How a nanobody meets wasp profilin: questions at the interface

What chemical problem does this site pose? The target is profilin from the wasp genus Vespula, a small protein that binds actin. The patch in question mixes greasy strand residues with several basic side chains, and has a few acidic and polar residues around its edge. A binder has to cover the greasy part and also give the charges suitable partners. The binder here is a nanobody, a single antibody domain that makes contact through its three loops (CDR1, CDR2 and CDR3) and some of its framework. Residues are numbered sequentially along each chain.

The target sequence: MAMLVGQQPLSAVFKIVTLWVSKEELAKLVQGFAEQDILTSSGVTLAGNRYIYLSGTDRVIRAKLGKVGVHCMKTTQAVVVSLYEDPIQPQQAASVVEKLGDYLVSCGY
The starting nanobody: EVQLVESGGGLVQAGGSLRLSCVASGIRIRNRALAWYRQPPGNERDWVATIGRRMTDYADSVKGRFTVSRDNAKNTLYLQMNSLEPEDTATYYCWDDDAYIWGQGTLVTVSS

Co-folded model of the target and the binder:
Amino acid sequence: MAMLVGQQPLSAVFKIVTLWVSKEELAKLVQGFAEQDILTSSGVTLAGNRYIYLSGTDRVIRAKLGKVGVHCMKTTQAVVVSLYEDPIQPQQAASVVEKLGDYLVSCGY
Amino acid sequence: EVQLVESGGGLVQAGGSLRLSCVASGIRIRNRALAWYRQPPGNERDWVATIGRRMTDYADSVKGRFTVSRDNAKNTLYLQMNSLEPEDTATYYCWDDDAYIWGQGTLVTVSS
């Protein structure tokens, strides 16, 4: 399982950034797509920051810590993680990440 | 149509308490992620508190003084604000993290 982490700055342009996520954090995130209760009780932890679980599906997880939002999308072989914060709207962040995720799926990833 | 309507704001002396309400319609708030934000006069909207399904979190500036809660039967989100300080003066907004909807806000003024 590969992980792609990006950030959406004020210009709403998705940029790849380096975020050190431990094996334990990644494993719990991946498991949370199928078993959301793991995340609703413990939160979504990425690089030591614990985000409150907001919502999700079998392909999407949304969480937030203060003004910083995280939109995660699972593809066939990867998890795409996008960090965003005000004034970027959650729908804008979701659109960018999910289009990228859909593209990866169409390519077999 | 999803709507959030805040109420309970007003003028209060420093050290006092106030409870804000956010009544939701068009959705059920049970197990829903909701938040309170505030916008001080002339400043950016700041996050105050979030209530998720099984977790709550607070801005450092309000921890220990503010409590977010919900009443599923009344479909209402609350913010209990204690030990109010003049710096808490702001318009307080309810936010629905699932529907991406803001309320219209309720003004809280804390006098010294």
């Amino acid at each position: 399982m590969a992980m792609l982490v990006g950030q959406q700055p004020l210009s709403a342009v998705f940029k790849i950034v380096t975020l050190w996520v431990s094996k334990e954090e990644l494993a719990k995130l991946v498991q949370g797509f199928a078993e959301q209760d793991i995340l609703t009780s413990s939160g979504v932890t990425l690089a030591g920051n614990r985000y409150i679980y907001l919502s999700g599906t079998d392909r999407v997880i949304r969480a937030k810590l203060g003004k910083v939002g995280v939109h995660c999308m699972k593809t066939t072989q990867a998890v795409v993680v996008s960090l965003y914060e005000d004034p970027i709207q959650p729908q804008q962040a979701a659109s960018v990440v999910e289009k990228l995720g859909d593209y990866l799926v169409s390519c077999g990833y | 149509e999803v709507q959030l309507v805040e109420s309970g704001g007003g003028l209060v002396q420093a050290g006092g308490s106030l409870r804000l309400s956010c009544v939701a319609s068009g959705i059920r708030i049970r197990n829903r992620a909701l938040a309170w934000y505030r916008q001080p006069p002339g400043n950016e909207r700041d996050w105050v508190a979030t209530i998720g399904r099984r977790m709550t979190d607070y801005a450092d500036s309000v921890k220990g003084r503010f409590t977010v809660s919900r009443d599923n039967a009344k479909n209402t989100l609350y913010l209990q604000m204690n030990s109010l300080e003049p710096e808490d003066t702001a318009t307080y907004y309810c936010w629905d993290d699932d529907a991406y909807i803001w309320g219209q806000g309720t003004l809280v003024t804390v006098s010294s």

How does the starting design sit on the target? In CDR1, Ala33 packs on target Leu54. In CDR2, Thr50 and Met55 cover target Ile52, while Arg53 and Arg54 lie on target Thr40 and Ser41. In CDR3, Trp95 rests on target Pro90, Asp97 packs on Leu54, and Tyr100 reaches Arg62, Pro90 and Gln91. From the framework, Asp46 forms a salt bridge with target Lys67. Nothing was tested in a laboratory: the structures and every effect on binding are a model's predictions. Each round edits the current lead, which at first is this starting design.

Does Ala33Gly, in CDR1, make this binder stickier to the target? No, it is predicted to be about equally sticky, so the current lead stays. Ala33 packs its small side chain on target Leu54, and Gly33 hardly meets that residue. The methyl group is so small that losing it probably costs little.

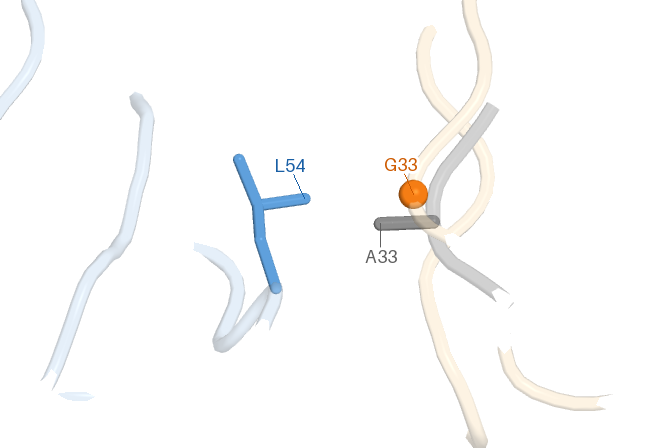
Close-up of Ala33Gly at target Leu54, with the old side chain gray, the new one orange and the target blue. The close-ups each come from a single predicted structure, whose polar contacts are dashed; only those that persist from model to model count as bonds in the text.

Could you kindly advise me whether Thr50Trp in CDR2, with Asp97Glu and Asp98Glu in CDR3, weakens or strengthens the grip of this binder on the target? Weakens it, and by a large margin, in the model's estimate; the lead is unchanged. Thr50 packs on target Ile52, Asp97 packs on Leu54 and bonds through its backbone to Arg62, and Asp98 only grazes the surface nearby. The model finds no placement it trusts for the variant, so no new contacts can be read. Trp is far bulkier than Thr and may not fit at 50, but the three edits cannot be separated.

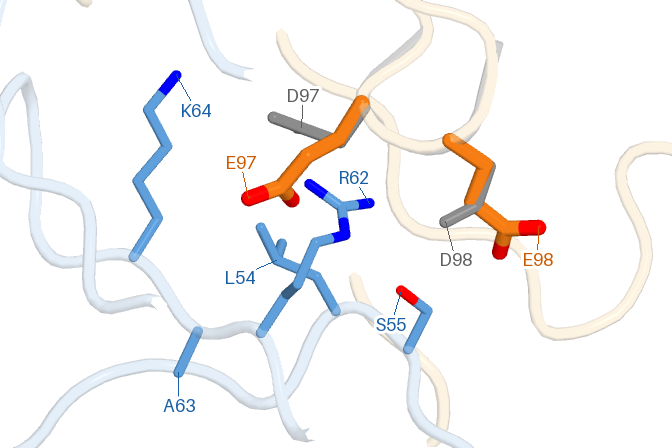
Close-up of Asp97Glu and Asp98Glu laid onto the earlier design's pose, near target Leu54, Ser55, Arg62, Ala63 and Lys64.

Describe the binding consequence of the Ala33Phe, Gly52Asp, Asp97Thr variant. Decline: the predicted loss is large, and the lead stays. These edits touch all three loops. Ala33 and Asp97 both pack on target Leu54, while Gly52 lightly touches Ile52 and Tyr53. Again the variant has no reliable predicted pose. A Phe ring may be too big for the space that Ala33 fills, though the blame could lie with either of the other edits.

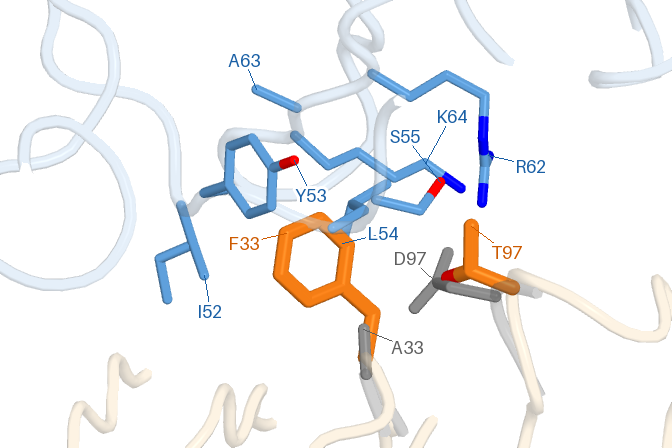
Close-up of Asp97Thr and Ala33Phe laid onto the earlier design's pose, near target Ile52, Leu54, Arg62 and Lys64.

In which direction do Thr50Arg, Gly52Leu and Arg54Glu, all in CDR2, push binding? Downward, and far, by prediction; the lead is kept. Thr50 sits on target Ile52, Gly52 brushes the same strand, and Arg54 packs on target Ser41. The variant's pose is too uncertain to show what replaces these contacts. Arg50 would bring a charge to greasy Ile52, a plausible problem that this trio cannot isolate.

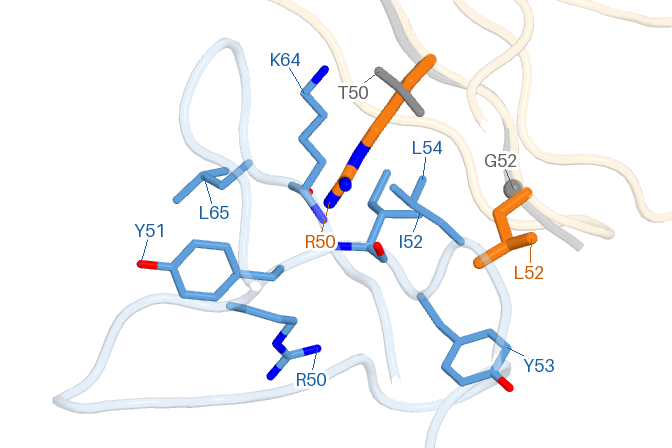
Close-up of Thr50Arg and Gly52Leu laid onto the earlier design's pose, near target Arg50, Ile52, Tyr53 and Leu54.

True or false: Arg54Pro in CDR2, with Asp97Asn and Tyr100Asp in CDR3, makes the binder a weaker binder of the target. True, it is predicted to become much weaker, and the lead does not move. Arg54 packs on target Ser41, Asp97 on Leu54, and Tyr100 on Arg62, Pro90 and Gln91, with a hydrogen bond to Arg62. None of this can be traced in the variant, whose pose is unreliable. Pro lacks the long, flexible side chain of Arg, which may matter at 54, but the share of each edit is unknown.

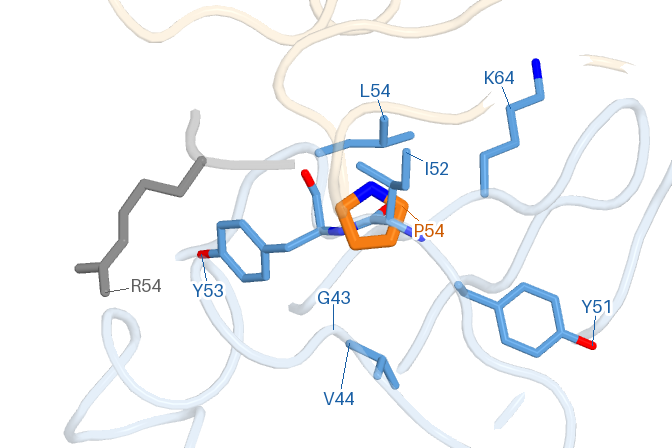
Close-up of Arg54Pro laid onto the earlier design's pose, near target Gly43, Tyr51, Ile52 and Tyr53.

How would Asp97Tyr, in CDR3, change the binder's engagement with the target? It plainly strengthens engagement, the model predicts, and the variant becomes the current lead. Asp97 packs on target Leu54 and bonds through its backbone to Arg62. Tyr97 gives up that bond but packs on both Leu54 and Lys64, while its neighbor Asp98 now packs on target Ser55. The likely gain is the broad ring, which can cover more surface than a short acid.

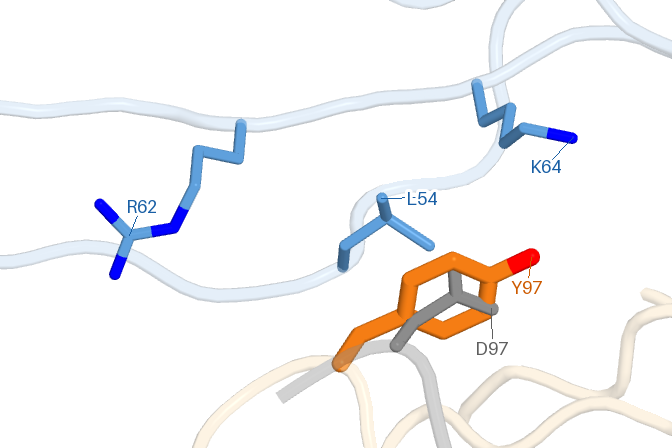
Close-up of Asp97Tyr, with target Leu54, Arg62 and Lys64 in blue.

Does Tyr97Phe make this binder stickier to the target? No, about equally sticky by prediction, so Tyr97 stays in the lead. Phe97 keeps the packing on target Leu54 and Lys64, and its backbone bonds to Arg62. The two side chains differ only by a hydroxyl group, which seems to contribute little here.

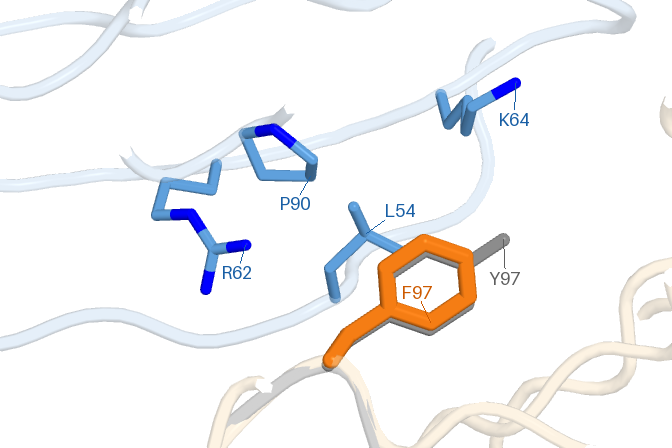
Close-up of Tyr97Phe, with target Leu54, Arg62, Lys64 and Pro90 in blue.

Could you kindly advise me whether Ala33Gly, Tyr97Asp and Asp98Asn together weaken or strengthen the grip of this binder on the target? Neither, the predicted grip is essentially unchanged, and the lead stays. Gly33 now shares a backbone-to-backbone hydrogen bond with target Leu54. Asp97 loses the ring's packing on Lys64 but keeps Leu54, and adds a hydrogen bond to Ser55 and a salt bridge with Arg62. Asn98 still packs on Ser55. The new polar contacts may roughly offset the lost ring.

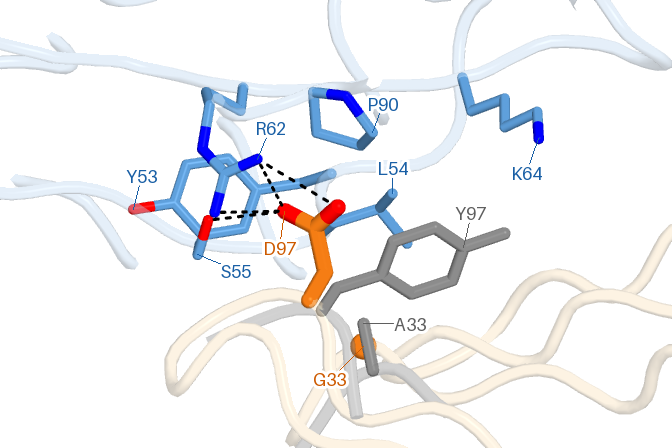
Close-up of Tyr97Asp and Ala33Gly, with target Leu54, Ser55, Arg62, Lys64 and Pro90 among the residues in blue.

Describe the binding consequence of the Arg53Lys, Arg54Lys, Tyr100Thr variant. Improvement: the predicted gain is plain, and this is the new current lead. In CDR2, Lys53 keeps the salt bridge with target Asp37 and the packing on Thr40, losing only a hydrogen bond, while Lys54 packs on Ser41, which Arg54 hardly met. In CDR3, Thr100 gives up Arg62 and Pro90 and holds only Gln91. Elsewhere, Tyr37 gains contact with target Asp86 and Trp95 a hydrogen bond to Gln89, while Asp98 leaves Ser55. The smaller Thr100 may leave its neighbors more room, but no single edit can be credited.

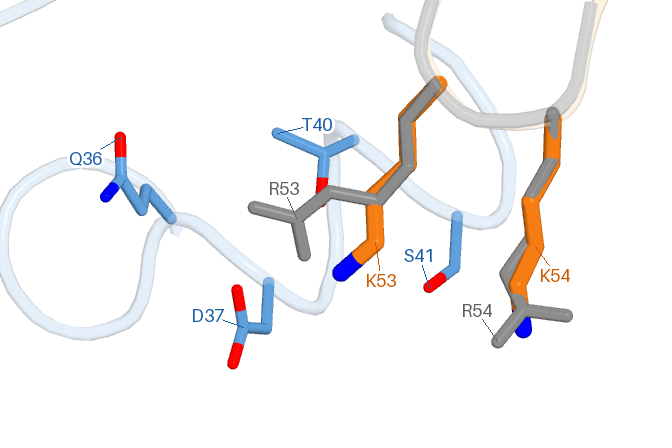
Close-up of Arg53Lys and Arg54Lys, with target Gln36, Asp37, Thr40 and Ser41 in blue.

In which direction do Ala33Gly and Tyr97Asp push binding, now without a change at 98? Upward, plainly, in the prediction, and the pair is carried forward in a new current lead. Gly33 again bonds backbone to backbone with target Leu54. Tyr97 packs on Leu54, Lys64 and Pro90; Asp97 gives up Lys64 but packs on Arg62, forms a salt bridge with it, and bonds to Ser55. Its backbone also bonds to Arg62 and Gln91. Tyr37 and Trp95 now pack on Lys64, though Lys53 loses its salt bridge with Asp37. Pairing an acid with basic Arg62 probably helps, but the two edits arrive together.

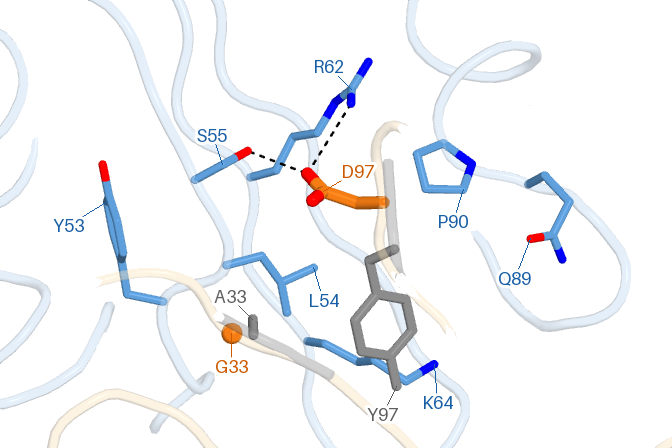
Close-up of Tyr97Asp and Ala33Gly, with target Leu54, Ser55, Arg62, Lys64, Gln89 and Pro90 among the residues in blue.

True or false: Asp97Phe makes the binder a weaker binder of the target. True, it becomes plainly weaker by prediction, and the lead keeps Asp97. Phe97 packs on target Leu54, Lys64 and Pro90 and retains the backbone bond to Arg62. It loses the salt bridge with Arg62 and the bonds to Ser55 and Gln91, and Tyr37 and Trp95 let go of Lys64. In this setting the ring's packing apparently does not make up for the missing charge.

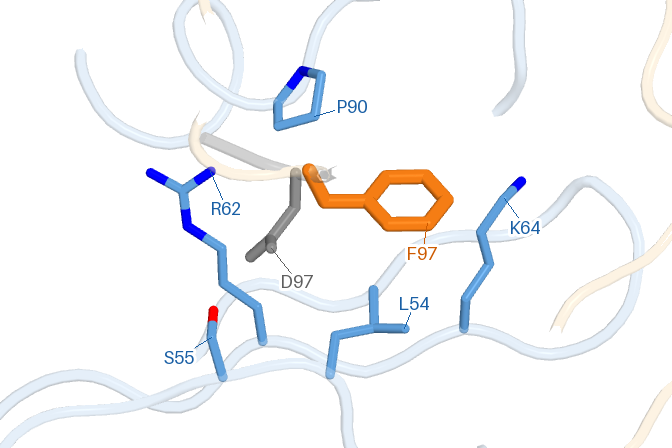
Close-up of Asp97Phe, with target Leu54, Ser55, Arg62, Lys64 and Pro90 in blue.

How would Thr56Ser, in CDR2, change the binder's engagement with the target? It weakens engagement plainly, the model predicts, so Thr56 stays. Both the old and the new side chain only graze target Ile52, and no other contact is seen to change. The contacts do not explain this result.

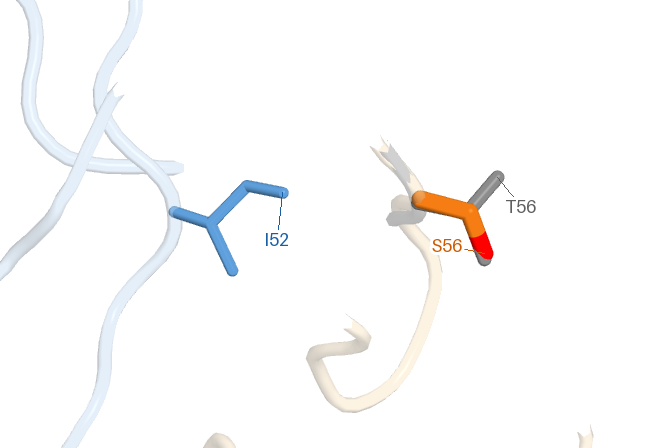
Close-up of Thr56Ser, with target Ile52 in blue.

Do Gly33Asp, Asp97Thr and Asp98Glu make this binder stickier to the target? No, far less sticky by prediction, and the lead holds. Gly33 bonds to target Leu54 through its backbone, and Asp97 and Asp98 both form salt bridges with Arg62. The variant has no dependable pose to compare. Thr97 carries no charge to offer Arg62, which may be part of the trouble, but the edits cannot be told apart.

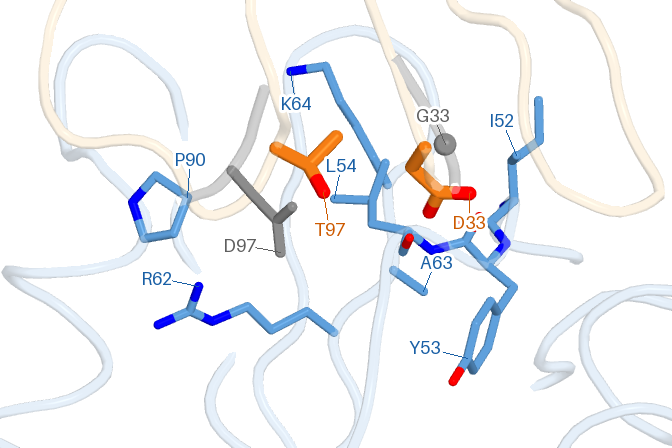
Close-up of Asp97Thr and Gly33Asp laid onto the earlier design's pose, near target Leu54, Arg62, Lys64 and Pro90.

Could you kindly advise me whether Arg32Asn in CDR1, with Asp97Tyr and Asp98Asn in CDR3, weakens or strengthens the grip of this binder on the target? Weakens it, by a large predicted margin, and the lead stays. Residue 32 only grazes the target either way. Tyr97 still packs on Leu54 and Pro90, with backbone bonds to Ser55 and Arg62, and Asn98 packs on Ser55. Both salt bridges with Arg62 are gone, and Tyr37 loses Lys64 and Asp86. Removing two acids beside a basic residue is a likely cause.

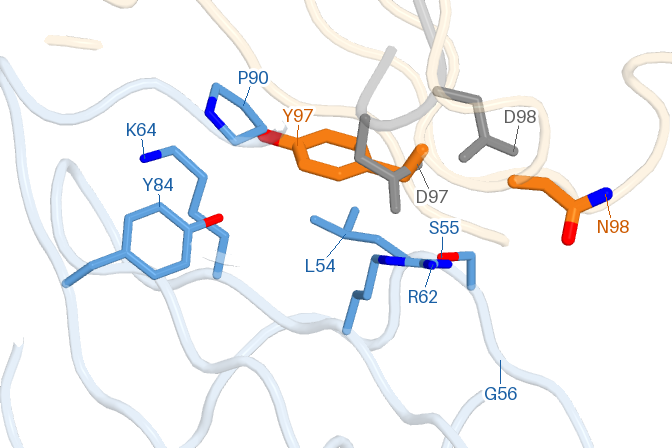
Close-up of Asp97Tyr and Asp98Asn, with target Leu54, Ser55, Arg62, Lys64 and Pro90 among the residues in blue.

Describe the binding consequence of the Ala35Phe, Thr50Asp, Asp98Lys variant. Decline: a large one is predicted, and the lead is untouched. Ala35, in CDR1, lightly touches target Lys64, Thr50 packs on Ile52, and Asp98 forms a salt bridge with Arg62. The variant's pose cannot be trusted. Lys98 would set a positive charge near positive Arg62, which should repel, though the other edits may matter as much.

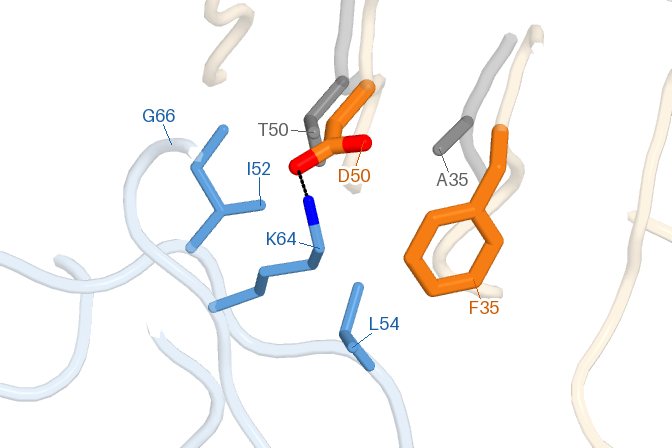
Close-up of Thr50Asp and Ala35Phe, with target Ile52, Leu54, Lys64 and Gly66 in blue.

In which direction do Asp97Tyr and Asp98Gly push binding? Downward, and far, according to the model; the lead remains. Tyr97 packs on target Leu54, Lys64 and Pro90, and the backbone of Gly98 bonds to Gln91. Against that, both salt bridges with Arg62 vanish, Tyr37 leaves Lys64, and Trp95 leaves Leu54 and Lys64. The lost charge pairing probably outweighs the added ring.

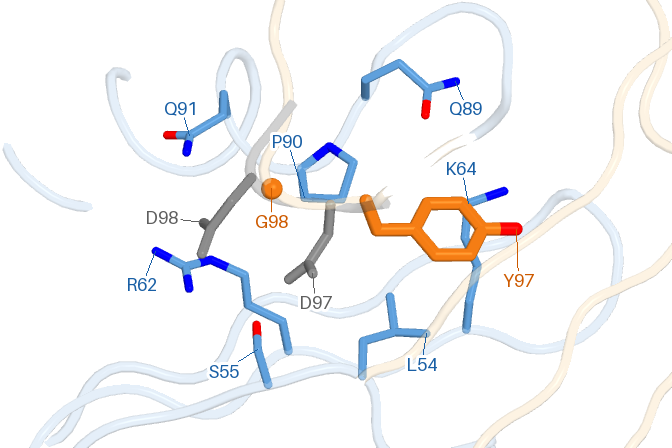
Close-up of Asp97Tyr and Asp98Gly, with target Leu54, Arg62, Lys64, Pro90 and Gln91 among the residues in blue.

True or false: Met55Leu and Asp57Phe in CDR2, with Asp97Leu in CDR3, make the binder a weaker binder of the target. True, much weaker by prediction, and the lead stands. Met55 packs on target Arg50 and Ile52, the side chain of Asp57 bonds to the backbone of Gly66, and Asp97 pairs with Arg62. The variant's pose is unreliable. Phe57 has no polar group to replace the bond to Gly66, one possible reason among three edits.

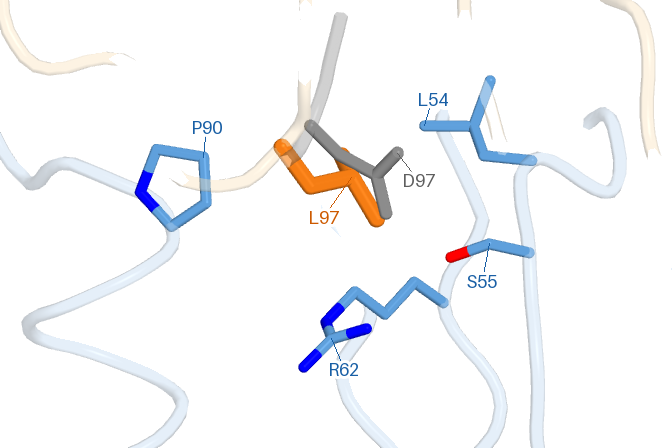
Close-up of Asp97Leu, with target Leu54, Ser55, Arg62 and Pro90 in blue.

Which design comes out best? It is the lead formed when Ala33Gly and Tyr97Asp joined Arg53Lys, Arg54Lys and Tyr100Thr. Position 97 is therefore back to its original Asp, and four changes from the start remain. The model ranks it far above the starting design.

The final nanobody: EVQLVESGGGLVQAGGSLRLSCVASGIRIRNRGLAWYRQPPGNERDWVATIGKKMTDYADSVKGRFTVSRDNAKNTLYLQMNSLEPEDTATYYCWDDDATIWGQGTLVTVSS

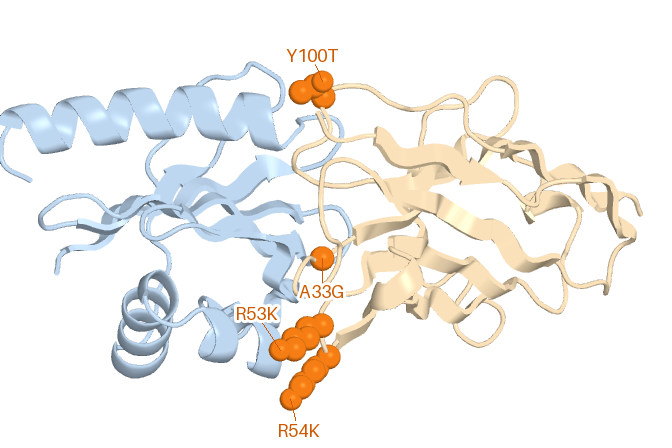
The whole final complex, with the target pale blue, the binder pale orange and the side chains that differ from the start as orange spheres.

What does this target want from a binder? The predictions favor acids opposite target Arg62. In the final setting, Asp97 outranks Phe97 on its own, and variants that replace Asp98 all fall far behind, though always alongside other edits. Context matters: in the starting design, Tyr97 beats Asp97.

They also favor small residues where the loops meet the greasy strand: Gly or Ala at 33, against Leu54, and Thr at 50, against Ile52. Larger or charged replacements there appear only in variants that fare far worse, never alone. Thr56 is preferred over Ser, for no visible reason.

At 53 and 54, Lys suits the edge formed by target Asp37, Thr40 and Ser41, while Pro or Glu at 54 occurs only in losing groups. Thr100 belongs to a winning group, so its own value is uncertain.

Tyr37, Asp46, Trp47 and Trp95 are never varied, but they hold much of the modelled interface: aromatic rings over Lys64, Gly66 and Pro90, and an acid for Lys67. Keeping them is the cautious choice. What to avoid, on these predictions, is stripping the acids that face Arg62, placing a positive charge beside it, or crowding positions 33 and 50.